# Side-chain preferences at an antibody interface with a TusA family protein

The target was a sulfurtransferase of the TusA family from a gammaproteobacterium. The site combined a helical surface with neighbouring strands and a loop, and the binder was an antibody Fv. All structures and binding effects described here were computed, and none was measured.

Target sequence: MNPDKNTLDTIGLLCPIPLIRAQDFVRELAPGTKFLLLASDPGVYYDIPAWCRMHGHELVSVEETQSECVIQMWIQTANKA

Starting antibody: VH: EVQLQESGAELVRPGTSVKMSCKAAGYTKNISFDGWVKQRPGHGLEWIGDIISKRSYTNYNEKFKGKATLTADTSSSTAYMQLSSLTSEDSALYYCARQDLTLGFTLTYWGQGTLVTVSA VL: DIVMTQSPASLSASVGETVTITCRASENIDKFLTWYQQKQGKSPQLLVYNANNLFEGVPSRFSGSGSGTQFSLKINSLQPEDFGSYYCQHFEYYLSTFGTGTKLEIK

The two are predicted to dock like this:
Amino acid sequence: MNPDKNTLDTIGLLCPIPLIRAQDFVRELAPGTKFLLLASDPGVYYDIPAWCRMHGHELVSVEETQSECVIQMWIQTANKA
Amino acid sequence: EVQLQESGAELVRPGTSVKMSCKAAGYTKNISFDGWVKQRPGHGLEWIGDIISKRSYTNYNEKFKGKATLTADTSSSTAYMQLSSLTSEDSALYYCARQDLTLGFTLTYWGQGTLVTVSA
Amino acid sequence: DIVMTQSPASLSASVGETVTITCRASENIDKFLTWYQQKQGKSPQLLVYNANNLFEGVPSRFSGSGSGTQFSLKINSLQPEDFGSYYCQHFEYYLSTFGTGTKLEIK
Repeated sequence: MNPDKNTLDTIGLLCPIPLIRAQDFVRELAPGTKFLLLASDPGVYYDIPAWCRMHGHELVSVEETQSECVIQMWIQTANKA
Repeated sequence: EVQLQESGAELVRPGTSVKMSCKAAGYTKNISFDGWVKQRPGHGLEWIGDIISKRSYTNYNEKFKGKATLTADTSSSTAYMQLSSLTSEDSALYYCARQDLTLGFTLTYWGQGTLVTVSA
Repeated sequence: DIVMTQSPASLSASVGETVTITCRASENIDKFLTWYQQKQGKSPQLLVYNANNLFEGVPSRFSGSGSGTQFSLKINSLQPEDFGSYYCQHFEYYLSTFGTGTKLEIK
């Protein structure tokens, strides 16, 4: 299993670009797939949860690293497209 | 679980400002994303705004822009709200609450409230 | 802005009765509605999120339902501790709006 396959790195990108990348990334994933979004722009704290709600994705957890202020969001894609 | 401890009651005069605090304790590993809510008798609950403390990233109800200012001190796990140019309409109970992004932006854990009384 | 209107504004009921409180949104909000209970002299407490998911520790006699613009909170077999005020809430894209509130009183 390749953990990097299910990681989307948007560090350094400003909103709305992380959201656009997430939308594109999910198109390549099977329903019910868990992936990790990495971000640095705090706008994702509003954009990503709202997007998840609108599209039936589950926002499983939200954390932020202390040393690099990296936002980590675990997302499970909707079970039905 | 998070416990939120708000500062004590305030008796203040019209035209002044007041600053209240909301200190988080207990399990605080997750991000500090806190909302503020006003409650007056007969007026129910009004959302004032929220803050992501580590980033000082704020979002305000338009009705409270210019009235409320949200700030935070991450080293002390404390969020603050300042109300300016106080009038009798600002007399209310003010809550802070931890907002949970994974539960639909719900206000999951609430402080006990800070009573502000504006009296001539 | 979205207006959240609750009905009834107040309701009297006896212990053991089943009651239903409604919340109407002025626009389609999908299932993105939260219910809170506020007992007299206490802070609000989360009951239901995303219209029909009971928060941890909430008794199963509470249930939420609805989508779009019409939502309900049902309380089966009222207990003495259920009396108080109930608020619905919607949060979407930088705006949170509370309903007008429903006061549930003992008959």

Numbering runs sequentially along each chain, and antibody residues are marked heavy or light. The helical part of the site included target P42, Y45, Y46, D47, P49, A50 and R53, while the strands supplied L59, V62 and E64. Each variant was built on the best design so far, called the reference, and compared with it. Replacements came in pairs, so their individual contributions could only be inferred.

## Heavy CDR-H2 and its neighbours

Heavy Y57F + N59R left predicted binding about the same, and the starting design remained the reference. Heavy Y57 had lain against target P42 and Y46, whereas phenylalanine retained only Y46. Heavy R59 rested on that same tyrosine, as the asparagine had. The hydroxyl of heavy Y57 therefore seemed dispensable in this combination.

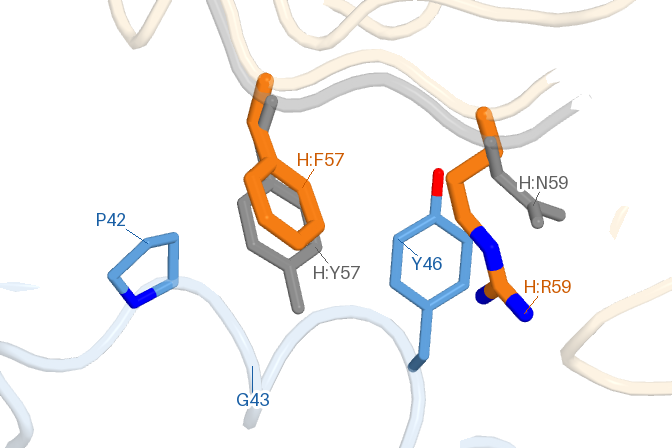
Heavy Y57F + N59R near target P42, G43 and Y46, with old side chains in gray, new ones in orange and target residues in blue. Here and below, any dashes link polar atoms that lie close in one sampled model; the text goes by what most predictions agree on, which may be fewer bonds.

Heavy R55H + T102L gave a better predicted binder and became the reference. Heavy R55 had formed a salt bridge with target E64, hydrogen-bonded to the backbone of S40 and C69, and contacted P42 and I71. Histidine had a shorter reach, lying against target P42 and E64 and hydrogen-bonding to the latter. Heavy L102 kept the threonine's contact with target L59 but not S61. A compact polar ring beside the glutamate, or a more hydrophobic partner for the leucine, may have outweighed the lost interactions.

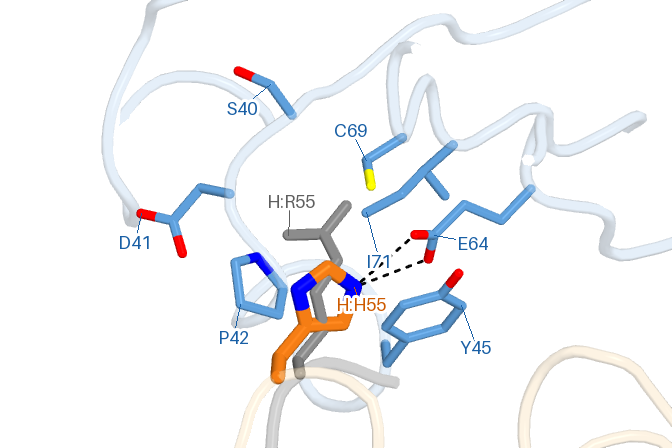
Heavy R55H with target S40, P42, E64, C69 and I71.

The variant heavy Y57S + light Y94N was predicted to bind worse and was set aside. In the reference, heavy Y57 covered target P42, G43 and Y46, but serine scarcely reached this patch. Light Y94 had contacted target Y46 and hydrogen-bonded to D47, while asparagine found no consistent partner. Removing aromatic rings from both sides of target Y46 probably left too little of the helix covered.

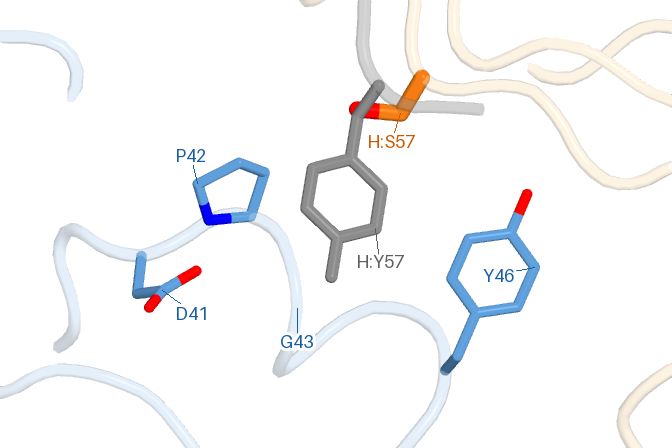
Heavy Y57S beside target P42, G43 and Y46.

## Heavy CDR-H3 and the target helix

Heavy D50P + L101Y produced a far poorer predicted binder and was discarded. Heavy D50 had hydrogen-bonded to target Y46, and heavy L101 had rested against Y45. The variant could not be placed reliably on the target, so its contacts offered no explanation. Proline cannot make the aspartate's side-chain hydrogen bond and may have distorted the antibody backbone; the bulkier tyrosine may also have fitted badly.

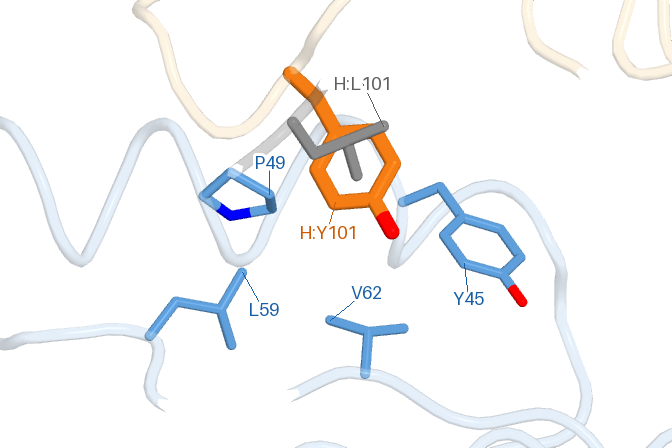
Heavy L101Y with target Y45, P49, L59 and V62.

With heavy K54I + L101R, the antibody was predicted to bind worse, and the reference stood. Isoleucine only grazed target E64, giving up the lysine's salt bridge to it and a hydrogen bond to the T65 backbone. Heavy R101 exchanged the leucine's nonpolar contact with target Y45 for a hydrogen bond to its backbone and contact with Y46. The pair thus put a hydrocarbon beside an acid and a charge beside a largely hydrophobic patch, and either mismatch could have been costly.

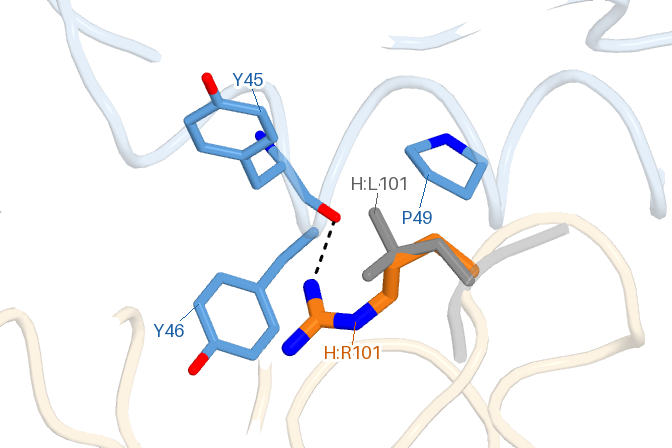
Heavy L101R near target Y45, Y46 and P49.

Light F32L + Y93A made no appreciable difference to predicted binding and was not retained. Leucine took over the phenylalanine's contact with target R53. Light Y93 had touched target A50, and the alanine touched Y46 instead. Neither aromatic ring appeared essential.

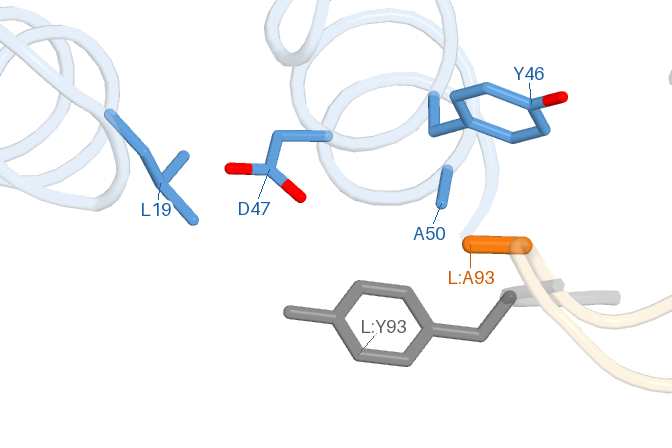
Light Y93A with target L19, Y46, D47 and A50.

Heavy F33W + F105W was predicted to bind about as well as the reference, which was kept. Heavy W33 added target Y46 to the existing Y45 contact, and heavy W105 extended from target P49 to A50 and R53. Meanwhile, heavy I52 lost contact with target Y46. The larger rings were accommodated, but their wider coverage brought no evident benefit.

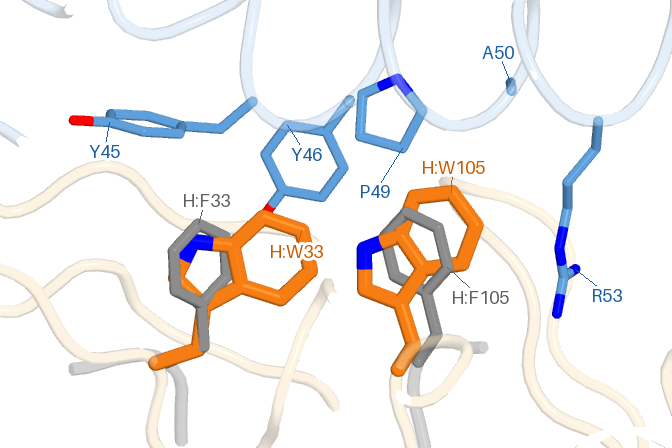
Heavy F33W + F105W beside target Y45, Y46, P49, A50 and R53.

## The strands and the loop beyond target E64

Heavy K54R + L101I was predicted to bind better, and both replacements entered the reference. Arginine preserved the lysine's salt bridge with target E64 and hydrogen bond to the T65 backbone. It also hydrogen-bonded to the backbone of target Q66 and lay against Q66 and C69, consistent with the greater reach and extra donors of its guanidinium group. Heavy I101 contacted target Y45, P49 and L59, where leucine had met only Y45, suggesting that its branching suited the hydrophobic surface between helix and strand.

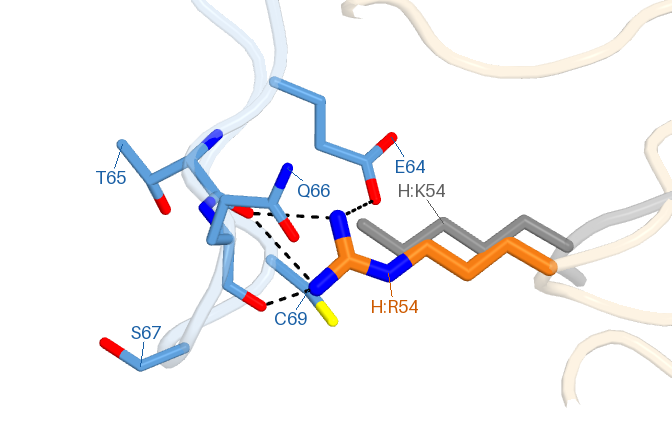
Heavy K54R with target E64, T65, Q66, S67 and C69.

For heavy R54Q + I101V, predicted binding was essentially unchanged, and the reference was retained. Glutamine made only marginal contact with target E64 and lost the arginine's salt bridge and backbone hydrogen bonds. Valine kept target P49 but not Y45 or L59, while heavy N30 gained contact with target Q66. The contacts did not explain why these losses cost so little, and the result argued against a strict need for positive charge at heavy position 54.

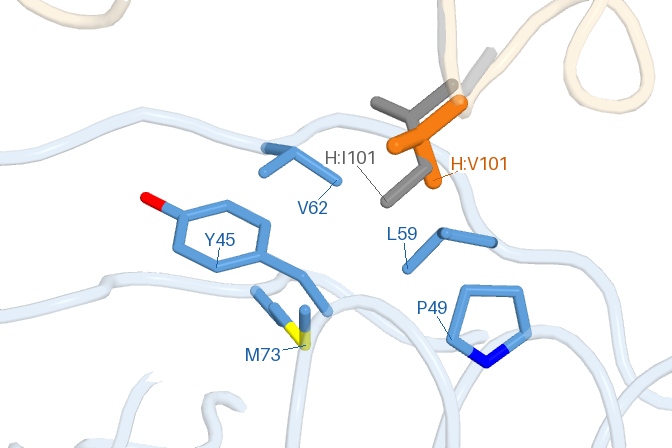
Heavy I101V near target Y45, P49, L59, V62 and M73.

A poorer predicted binder resulted from heavy N30W + N59Y, which was dropped. The asparagines had only brushed target V62 and Y46, respectively; the tryptophan now lay against Q66 and the tyrosine against Y46. Heavy I31 and L102 also gained contacts, but heavy R54 no longer lay closely against target E64, and heavy I101 lost target L59. The added bulk may have shifted the antibody into a less favourable fit.

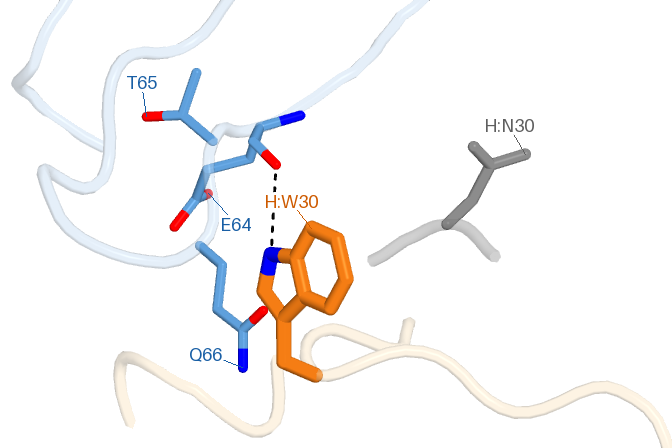
Heavy N30W near target E64, T65 and Q66, with the old binder laid onto the new pose.

## The surface around target Y46 and R53

Heavy F105L + light Y93F was neither a better nor a poorer predicted binder and was not carried forward. Leucine kept the phenylalanine's contact with target Y46 but lost P49. Light F93 settled against target D47, A50 and M54, where the tyrosine had only skimmed D47 and A50. This closer fit may have been offset elsewhere, since heavy I101 lost target P49 and L59.

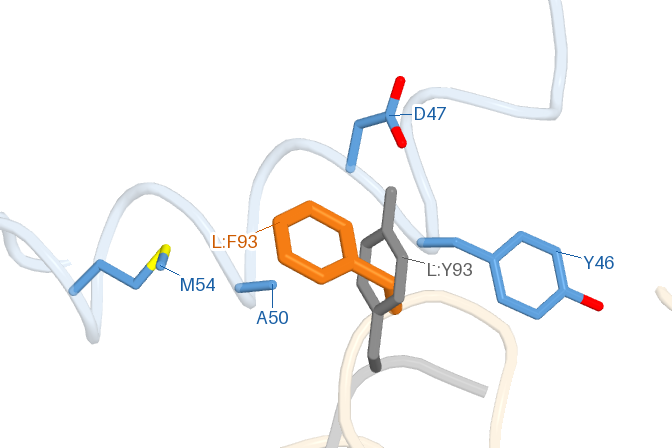
Light Y93F with target Y46, D47, A50 and M54.

Heavy N30R + Y57W was predicted to bind worse, leaving the reference in place. Unlike the asparagine, heavy R30 hydrogen-bonded to target Q66 and the backbone of E64. Heavy W57 covered target P42, G43 and Y46, just as tyrosine had. Heavy R54 lost its close packing with target E64, but this also happened in the preceding, neutral variant, so the contacts gave no clear cause. Both enlargements of heavy position 30 had now accompanied a decline, although neither was tested alone.

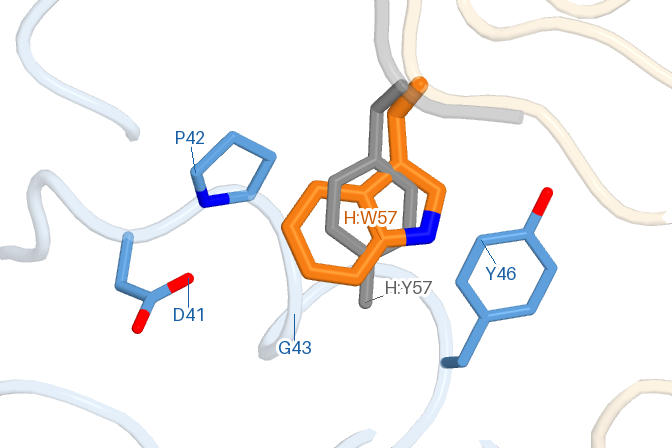
Heavy Y57W beside target D41, P42, G43 and Y46.

Combining heavy G104V + light Y94Q yielded a poorer predicted binder, which was not kept. Valine made contact with target R53, which glycine had hardly reached, and glutamine still touched target Y46. A flexible amide may have been a weaker partner for that ring than tyrosine, in keeping with the earlier light Y94N variant. Alternatively, replacing glycine may have strained CDR-H3.

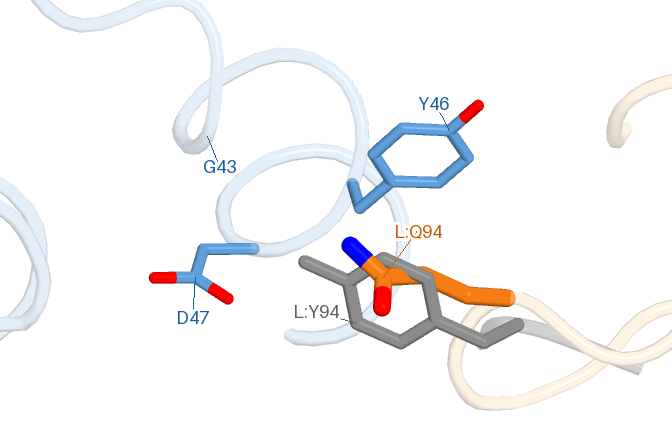
Light Y94Q near target G43, Y46 and D47.

Predicted binding stayed roughly level with heavy N59I + F105M, and the reference did not change. Isoleucine lay more fully against target Y46 than asparagine had, while methionine retained Y46 but lost the phenylalanine's contact with P49. The backbone hydrogen bond from light F91 to target R53 also disappeared. As with leucine, an aromatic ring seemed unnecessary at heavy position 105.

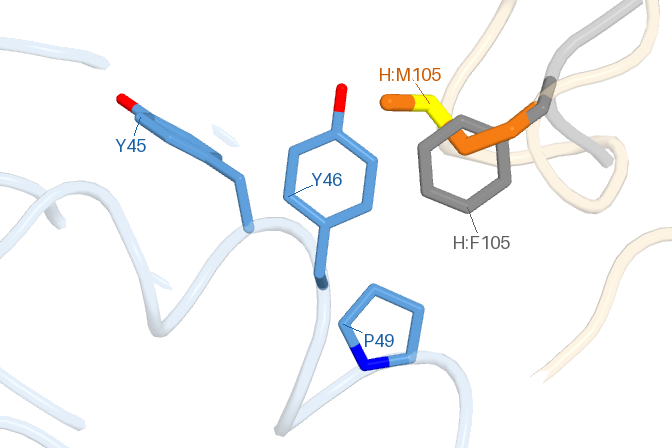
Heavy F105M with target Y45, Y46 and P49.

Heavy I52V + light F91N made a better predicted binder and was adopted as the reference. Valine kept the isoleucine's contact with target Y45, and light N91 preserved the hydrogen bond from its backbone to target R53. Both gave up contact with target Y46, which light Y93 now reached. Heavy N30 and I31 gained target Q66 and E64, respectively, although heavy R54, I101 and F105 each lost some packing. Smaller side chains may have relieved crowding around target Y46, but the contacts did not establish this.

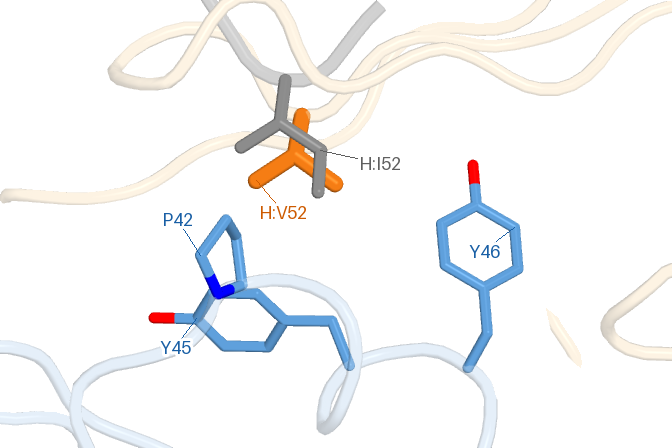
Heavy I52V beside target P42, Y45 and Y46.

## The assembled interface

This last reference was the best design overall and was predicted to bind far better than the starting antibody. It carried heavy I52V + K54R + R55H + L101I + T102L and light F91N.

Final antibody: VH: EVQLQESGAELVRPGTSVKMSCKAAGYTKNISFDGWVKQRPGHGLEWIGDIVSRHSYTNYNEKFKGKATLTADTSSSTAYMQLSSLTSEDSALYYCARQDILLGFTLTYWGQGTLVTVSA VL: DIVMTQSPASLSASVGETVTITCRASENIDKFLTWYQQKQGKSPQLLVYNANNLFEGVPSRFSGSGSGTQFSLKINSLQPEDFGSYYCQHNEYYLSTFGTGTKLEIK

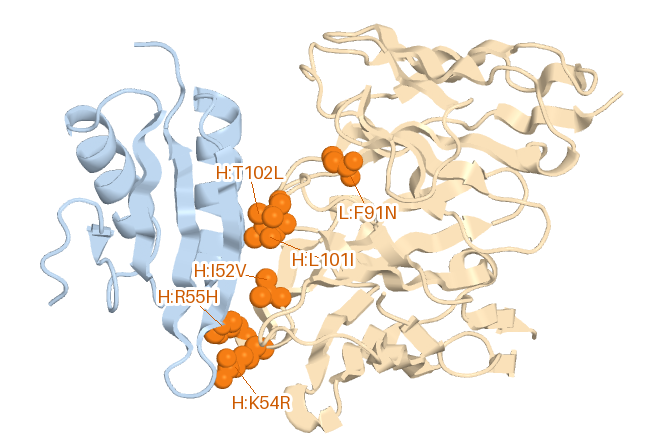
The whole final complex, with the target in pale blue, the binder in pale orange and side chains that differ from the start as orange spheres.

The predictions favoured an interface centred on target Y45 and Y46, with polar contacts on either side. Target Y45 and the adjoining P49, L59 and V62 suited moderately sized hydrophobic residues, including heavy V52, I101 and L102. Around target Y46, the best design kept a hydrogen bond from heavy D50 and aromatic rings at heavy position 57 and light position 94, the latter also hydrogen-bonding to target D47. Target E64 and the following loop suited hydrogen-bond donors such as heavy H55 and R54, although a variant with glutamine at heavy position 54 was tolerated. On the other side, target R53 paired with the backbone of light N91 and formed a salt bridge with light E92. Heavy position 105 and light position 93 accepted varied side chains.

With the caution that no replacement was isolated, the predictions disfavoured proline at heavy position 50, tyrosine or arginine at heavy 101, large residues at heavy 30, serine at heavy 57 and amides in place of light Y94. They favoured a close fit and matched chemistry over simply adding bulk or contacts.